The target is the endoribonuclease YbeY from Sulfurimonas denitrificans.

Target sequence: MIDFDNRTSLNLHIEVIEQIASSLTNKEIELIVTDKDEMREINSAHRNIDKATDVLSFPYIEMPLSPLGSIVICSLHVEEKSKEFGHTLNDEFALLFIHGLLHLLGYDHEVDSGEMREEEARIIKEFNLPQSLIVRSEG

Starting minibinder sequence: GRSVMQRELTLDNPDELRALVARIRSNDAYETTLRWDRDTGALQVRMTRDGIPQDATIRVVEAVDGRLRLRITYTAYVYAS

Predicted starting complex, target first:
Amino acid sequence: MIDFDNRTSLNLHIEVIEQIASSLTNKEIELIVTDKDEMREINSAHRNIDKATDVLSFPYIEMPLSPLGSIVICSLHVEEKSKEFGHTLNDEFALLFIHGLLHLLGYDHEVDSGEMREEEARIIKEFNLPQSLIVRSEG
Amino acid sequence: GRSVMQRELTLDNPDELRALVARIRSNDAYETTLRWDRDTGALQVRMTRDGIPQDATIRVVEAVDGRLRLRITYTAYVYAS
């Protein structure tokens, strides 16, 4: 379900996010956790913005047998948000994964009427993640 | 932002390529046009849903011992947070 490539030293577990993904899609997802420098390079190459960001989501074209897409998460943002909001690394990792996954599924909070945020909140509650993550997702 | 994407897919044999093409054609969610481009040797795919097309180019870039490596080129919106 998830093809996980952790290019960092963070101890991240995928059991919860595998359960979340399986509830929403039968397609495979490529998940990469990387550092700030590589994230900046990827963001520059694909969006022409020379800075890191929390999450990048790369949809695959909708074809039979295709994966859903790729999600790239910045380890520095996981660490910073964990400290800022008092969440575990794995809780912040899960939030960023959910956000990226919903983009791959076609949600777009920049143009919707709150549907993506509502779906994030539903998933957080269903999978017993800390509800304070819902407030964080408003940012 | 929109970006040109390239993905690679490995198939174990040519029958899997024929199956992939057949499944693309039979996908009822989309209105699909397939055209073999003789000049590039690539398969051009257009899948339209609700009047919005998605275009892809599928090219065999390696064939070794019956295994095929495909390159799929398409444009997608890359999301950031």

None of the binders described here has been made or assayed, and all structures and effects on binding are predictions.

## Variant 1: L9V, R23E and A76S

In the starting binder, the current lead, helical Arg23 rests against target Pro64 and Leu65. On the strands, Leu9 has no stable contact and Ala76 grazes target Pro59. Versus the current lead, the variant with L9V, R23E and A76S is probably the weaker binder, and it is set aside. Ser76 hydrogen-bonds to the target's Pro59 backbone, but binder Tyr74 stops doing so. Glu23 keeps only target Pro64, while Val9 just reaches target Leu65. These gains and losses do not single out any one mutation.

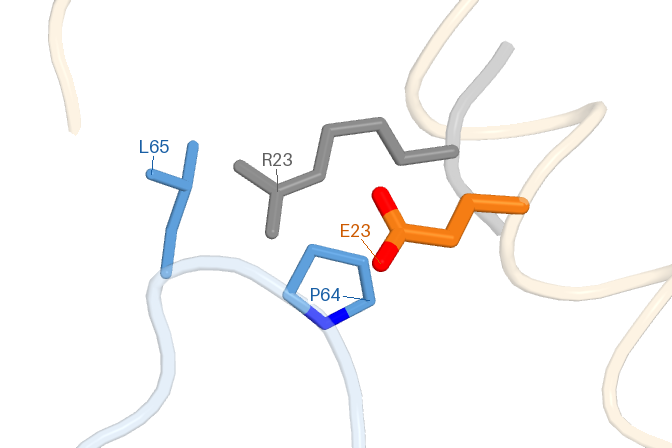
R23E beside target Pro64 and Leu65, with the old side chain in gray, the new one in orange and target residues in blue. Throughout, dashed lines are the polar contacts of just the one model drawn; some don't hold up in repeat predictions, and the text doesn't count them.

## Variant 2: I58M

Binder Ile58, on the fourth strand, only brushes target Met63. The predicted effect of I58M is that binding improves, making this the current lead. Met58 packs against target Met63, probably because its longer, flexible side chain reaches a nonpolar surface that branched isoleucine cannot.

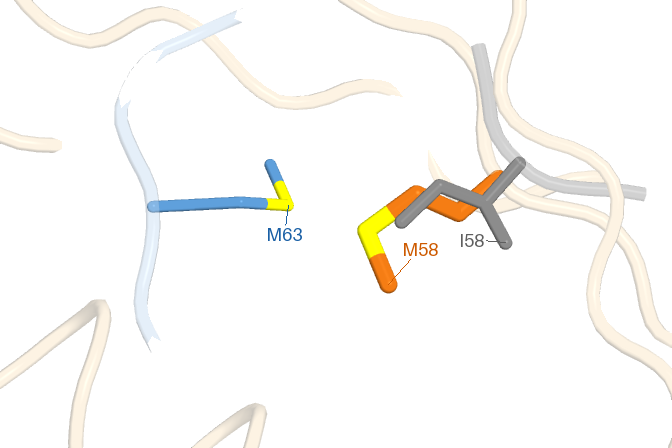
I58M beside target Met63.

## Variant 3: L20Y

Leu20, in the binder's helix, lies against target Pro64 and Leu65. As a variant of the current lead, L20Y is predicted to bind more strongly, and it is carried forward. Tyrosine keeps both contacts and hydrogen-bonds to the target's Pro64 backbone. A hydroxyl-bearing ring plausibly suits a loop that exposes both nonpolar side chains and polar backbone.

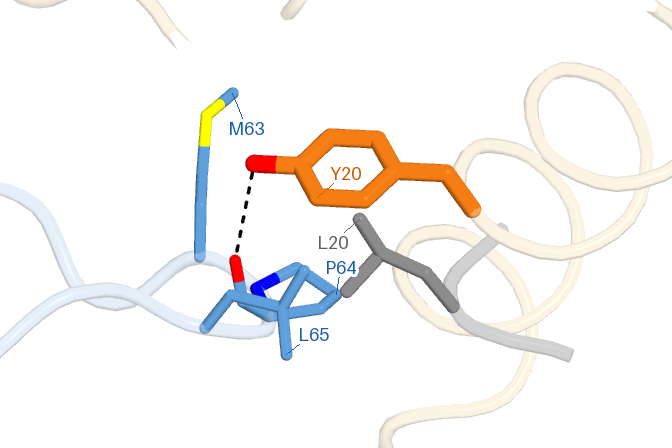
L20Y beside target Met63, Pro64 and Leu65.

## Variant 4: R49E

Binder Arg49, on the third strand, forms a salt bridge with target Glu62. Versus the current lead, R49E is probably an equally good binder, and the lead is unchanged. Glu49 has no stable target contact, so the bridge appears to be worth little, as is common for ion pairs that compete with water.

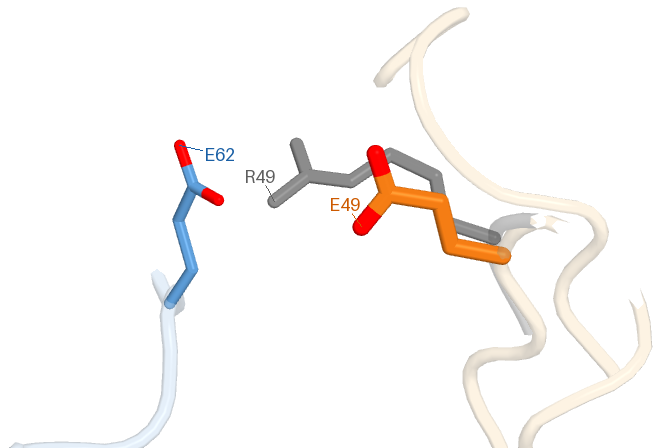
R49E beside target Glu62.

## Variant 5: Y20W and I24F

In the binder's helix, Tyr20 contacts target Pro64 and Leu65, and Ile24 contacts target Met63 and Pro64. The prediction for Y20W with I24F is that binding deteriorates, so neither is kept. Trp20 retains the backbone hydrogen bond and both new rings touch target Met63, but binder Val45 and Met58 lose that residue. Together, the larger side chains may crowd the loop away from the binder's sheet.

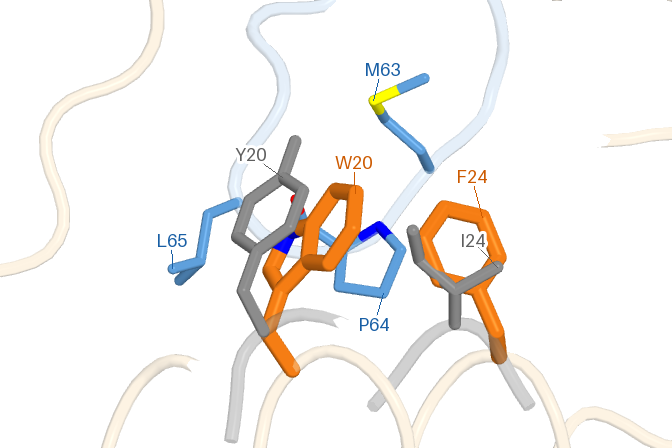
Y20W and I24F beside target Met63, Pro64 and Leu65.

## Variant 6: Y74L

Binder Tyr74, on the fifth strand, packs against target Tyr60 and Ile61. As a variant of the current lead, Y74L is predicted to be a much weaker binder and is dropped. No reliable bound arrangement emerges, so its contacts cannot be described. Leucine may be unable to replace the broad, flat surface of an aromatic ring here.

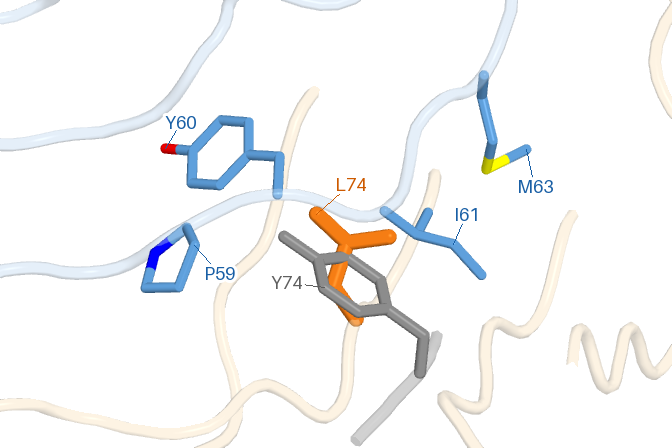
Y74L beside target Pro59, Tyr60, Ile61 and Met63.

## Variant 7: S3N

Ser3, on the binder's first strand, sits against target His46. Versus the current lead, S3N is probably the weaker binder, and serine stays. Asn3 keeps the contact and adds a hydrogen bond to the target's His46 backbone, so the contacts do not explain the decline.

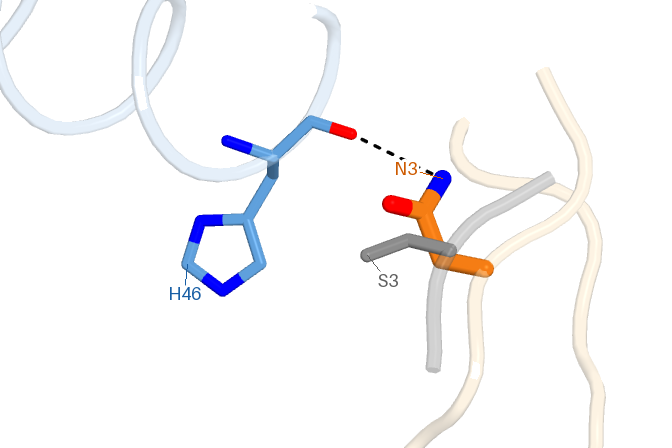
S3N beside target His46.

## Variant 8: V78Y

Val78, in a binder loop, packs against target Arg47 and Phe58. With V78Y, predicted binding deteriorates sharply, and the mutation is discarded. Tyr78 gives up target Arg47, contacts target His46, Leu56 and Phe58, and hydrogen-bonds to the His46 backbone. Farther away, binder Val45 and Met47 lose target Met63, suggesting that the ring is too large for this site and shifts the binder.

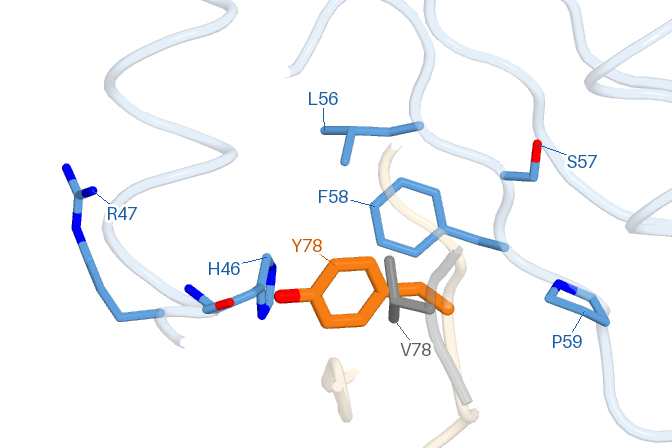
V78Y among target His46, Arg47, Leu56 and Phe58.

## Variant 9: R49F and Y77F

Binder Arg49 pairs with target Glu62, while Tyr77, on the fifth strand, skims target Ser57 and Pro59. The variant combining R49F and Y77F is expected to bind more weakly than the current lead and is not retained. Phe49 finds no stable partner, and Phe77 remains peripheral. Since R49E removes the same salt bridge without apparent cost, its loss is an unlikely explanation, and the cause is unclear.

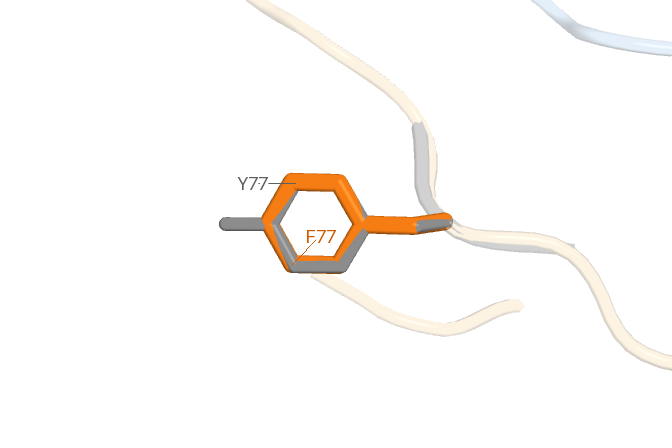
Y77F, with no target residue near enough to be drawn.

## Variant 10: R49H and Y79T

Binder Arg49 bridges to target Glu62. Tyr79, on the sixth strand, pairs backbone to backbone with target Ser57 and packs against target Pro59, His103 and Asp108. Versus the current lead, R49H with Y79T is probably a far weaker binder, and both mutations are rejected. His49 makes no lasting contact. Thr79 preserves the backbone pairing but packs only against target His103, and binder Ser81 loses its backbone bond to target Asp54. The smaller side chain may loosen this strand, although this variant cannot separate the two mutations.

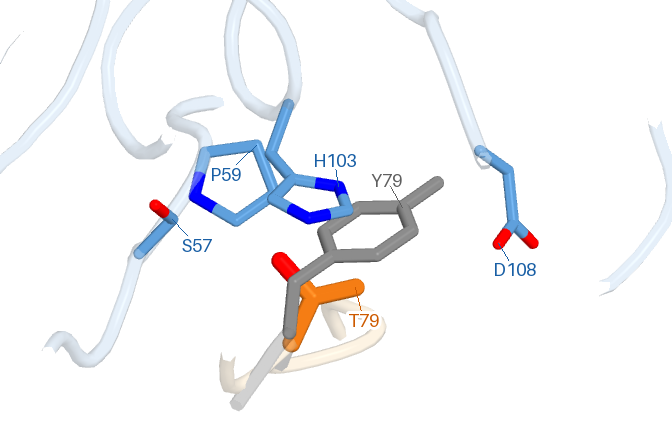
Y79T beside target Ser57, Pro59, His103 and Asp108.

## Variant 11: Y79T

Here Y79T is made alone, replacing the binder ring that lies against target Pro59, His103 and Asp108. Predicted binding deteriorates, and Tyr79 stays. Thr79 still pairs with target Ser57 but loses the side-chain packing, which suggests that the ring itself matters. The decline is milder than with R49H included, so histidine may add a cost that the contacts do not reveal.

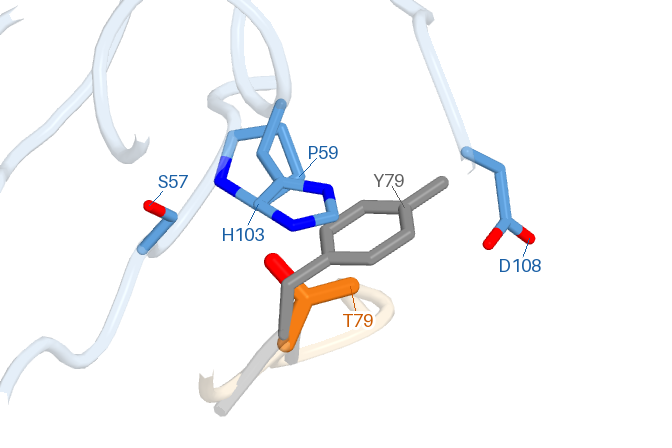
Y79T alone, beside target Ser57, Pro59, His103 and Asp108.

## Variant 12: R2F

Arg2, at the start of the binder's first strand, scarcely reaches target His46. As a variant of the current lead, R2F is predicted to be about equally effective and is not adopted. Phe2 is just as remote, which probably explains why exchanging a charge for a ring matters so little.

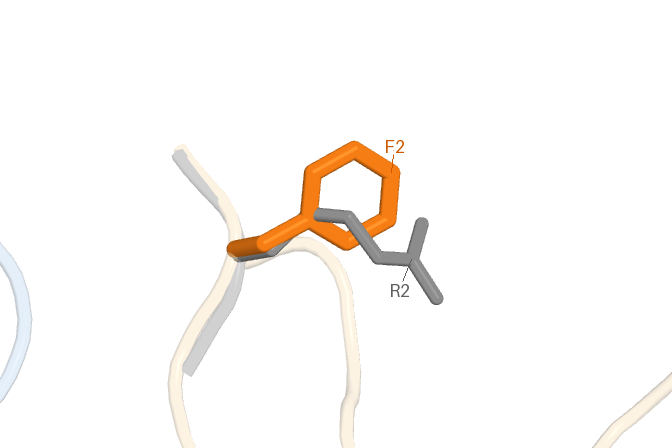
R2F, with no target residue near enough to be drawn.

## Variant 13: R7N

Binder Arg7, on the first strand, forms a salt bridge with target Glu30, hydrogen-bonds to target Tyr60 and packs against Tyr60 and Pro67. Versus the current lead, R7N is probably an equally good binder, and arginine remains. Asn7 keeps only the packing against target Tyr60, so the polar contacts appear dispensable.

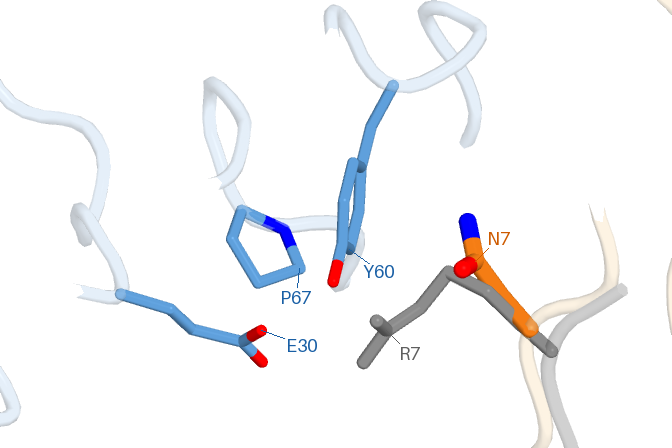
R7N beside target Glu30, Tyr60 and Pro67.

## Variant 14: M47K and Y77K

Binder Met47, on the third strand, packs against target Met63, and Tyr77 lightly touches target Ser57 and Pro59. For M47K with Y77K, the prediction is that binding improves, and the pair enters the current lead. Lys47 lies along target Glu62, hydrogen-bonds to its backbone and takes over the salt bridge from binder Arg49. Lys77 pairs with target Asp108 and Glu110. Both lysines meet acidic partners, so either could account for the gain.

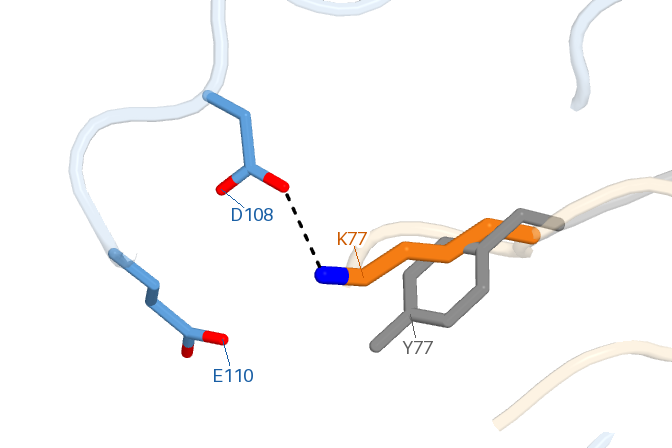
Y77K beside target Asp108 and Glu110.

## Variant 15: K77Y

K77Y reverts the binder lysine that pairs with target Asp108 and Glu110, leaving Lys47 in place. This variant is predicted to be about as effective as the current lead, which keeps Lys77. Tyr77 forms neither salt bridge and again only skims target Ser57 and Pro59. The preceding gain therefore probably comes from M47K, which combines charge pairing with packing and a backbone hydrogen bond.

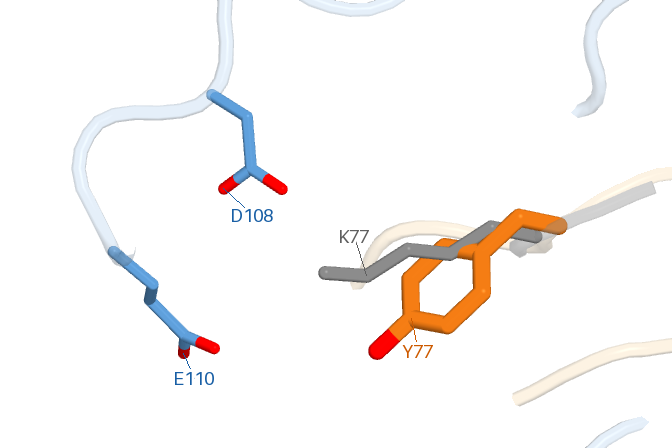
K77Y beside target Asp108 and Glu110.

## Variant 16: K77E

K77E reverses the binder's charge opposite target Asp108 and Glu110. Versus the current lead, it is probably an equally good binder, and the lead stands. Glu77 loses the salt bridges and only grazes target Ser57 and Pro59. Tolerance of lysine, tyrosine and glutamate suggests an exposed position where side chains can turn toward water.

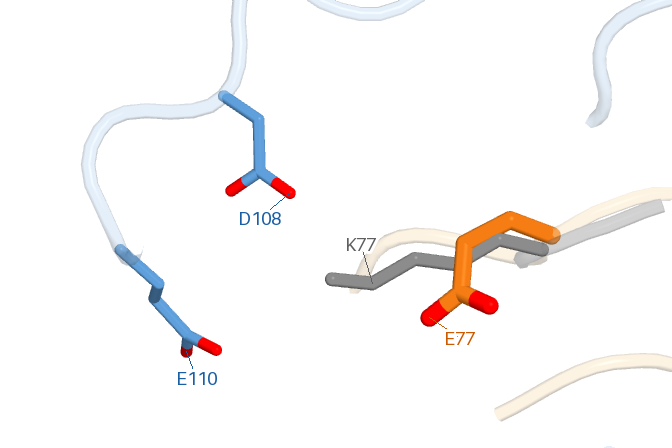
K77E beside target Asp108 and Glu110.

## Variant 17: A56I

Binder Ala56, on the fourth strand, packs against target Ile61. Under A56I, binding is predicted to deteriorate, so alanine is retained. Ile56 also reaches target Met63, and binder Met58 regains that residue, but binder Leu9, Asn27 and Val45 lose their contacts with the same target loop. The added bulk may displace the loop from a better fit.

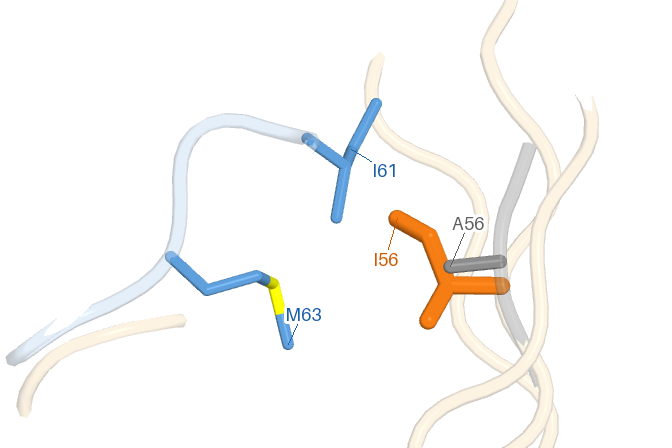
A56I beside target Ile61 and Met63.

## Variant 18: M5I, L9D and Y74F

On the binder's first strand, Met5 contacts target Phe58 and Leu9 contacts target Leu65. Binder Tyr74 packs against target Tyr60 and Ile61 and hydrogen-bonds to the Pro59 backbone. The variant with M5I, L9D and Y74F is predicted to be a stronger binder and becomes the current lead. Ile5 extends its packing to target Tyr60, and Asp9 still touches target Leu65. Phe74 keeps the ring contacts without the hydrogen bond, and binder Tyr20 loses its backbone bond too. No mutation can be credited alone, but the contrast with Y74L suggests that position 74 needs its ring more than its hydroxyl.

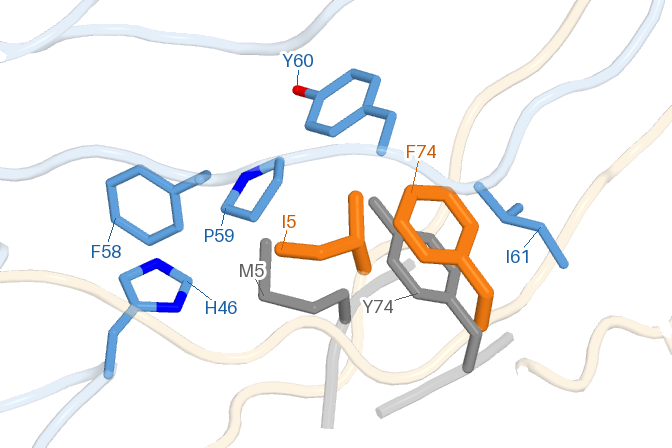
Y74F and M5I beside target Phe58, Pro59, Tyr60 and Ile61.

## Variant 19: N27Q

Asn27, in a binder loop, makes only marginal contact with target Glu62. Versus the current lead, N27Q is probably a far weaker binder and is dropped. Gln27 is equally marginal, but binder Tyr30 no longer packs against target Glu62, Lys47 loses its salt bridge, and Tyr20 leaves target Leu65. Asparagine may support a loop shape that positions these residues.

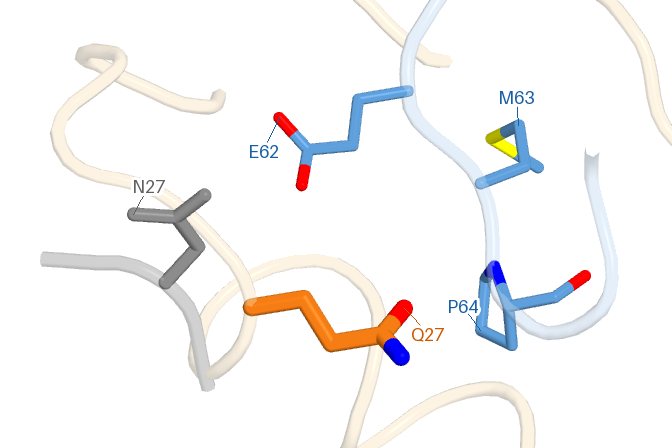
N27Q beside target Glu62, Met63 and Pro64.

## What the target favors

The best design is variant 18, which carries M5I, L9D, L20Y, M47K, I58M, Y74F and Y77K. It is predicted to bind far better than the starting design, through a confidently modelled interface.

Final sequence: GRSVIQREDTLDNPDELRAYVARIRSNDAYETTLRWDRDTGALQVRKTRDGIPQDATMRVVEAVDGRLRLRITFTAKVYAS

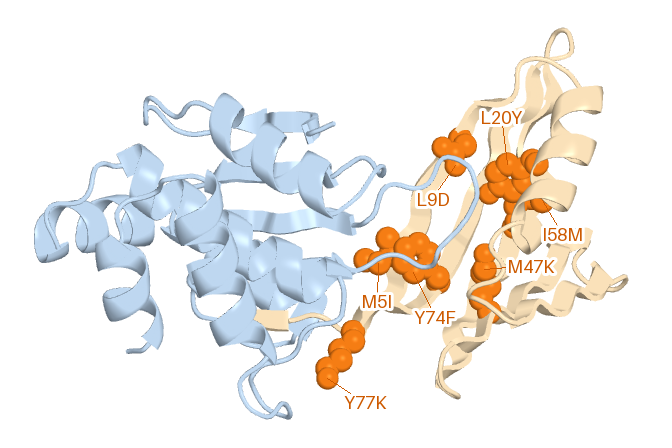
The final complex, with the target in pale blue, the binder in pale orange and side chains that differ from the start as orange spheres.

The predictions favor a binder that pairs its backbone with the target strand from Asp54 to Ser57, here through Tyr79 and Ser81, and encloses the following loop from Tyr60 to Leu65. Aromatic rings are preferred at binder position 74, against target Tyr60 and Ile61, and at position 79, against target Pro59, His103 and Asp108. Tyrosine at binder position 20 covers target Met63 to Leu65, and lysine at position 47 suits target Glu62. Methionine at binder position 58 helps when introduced, although its contact with target Met63 does not persist in the final model.

Compact side chains are favored at binder Ser3, Ala56 and Val78, and even the conservative lengthening of Asn27 carries a large predicted cost. Salt bridges from binder positions 7, 49 and 77 appear optional, and position 2 seems to matter little. The changes to avoid are removing the rings at 74 or 79, enlarging 20 and 24 together, and adding bulk that gains a local contact while disturbing the fit around the target loop.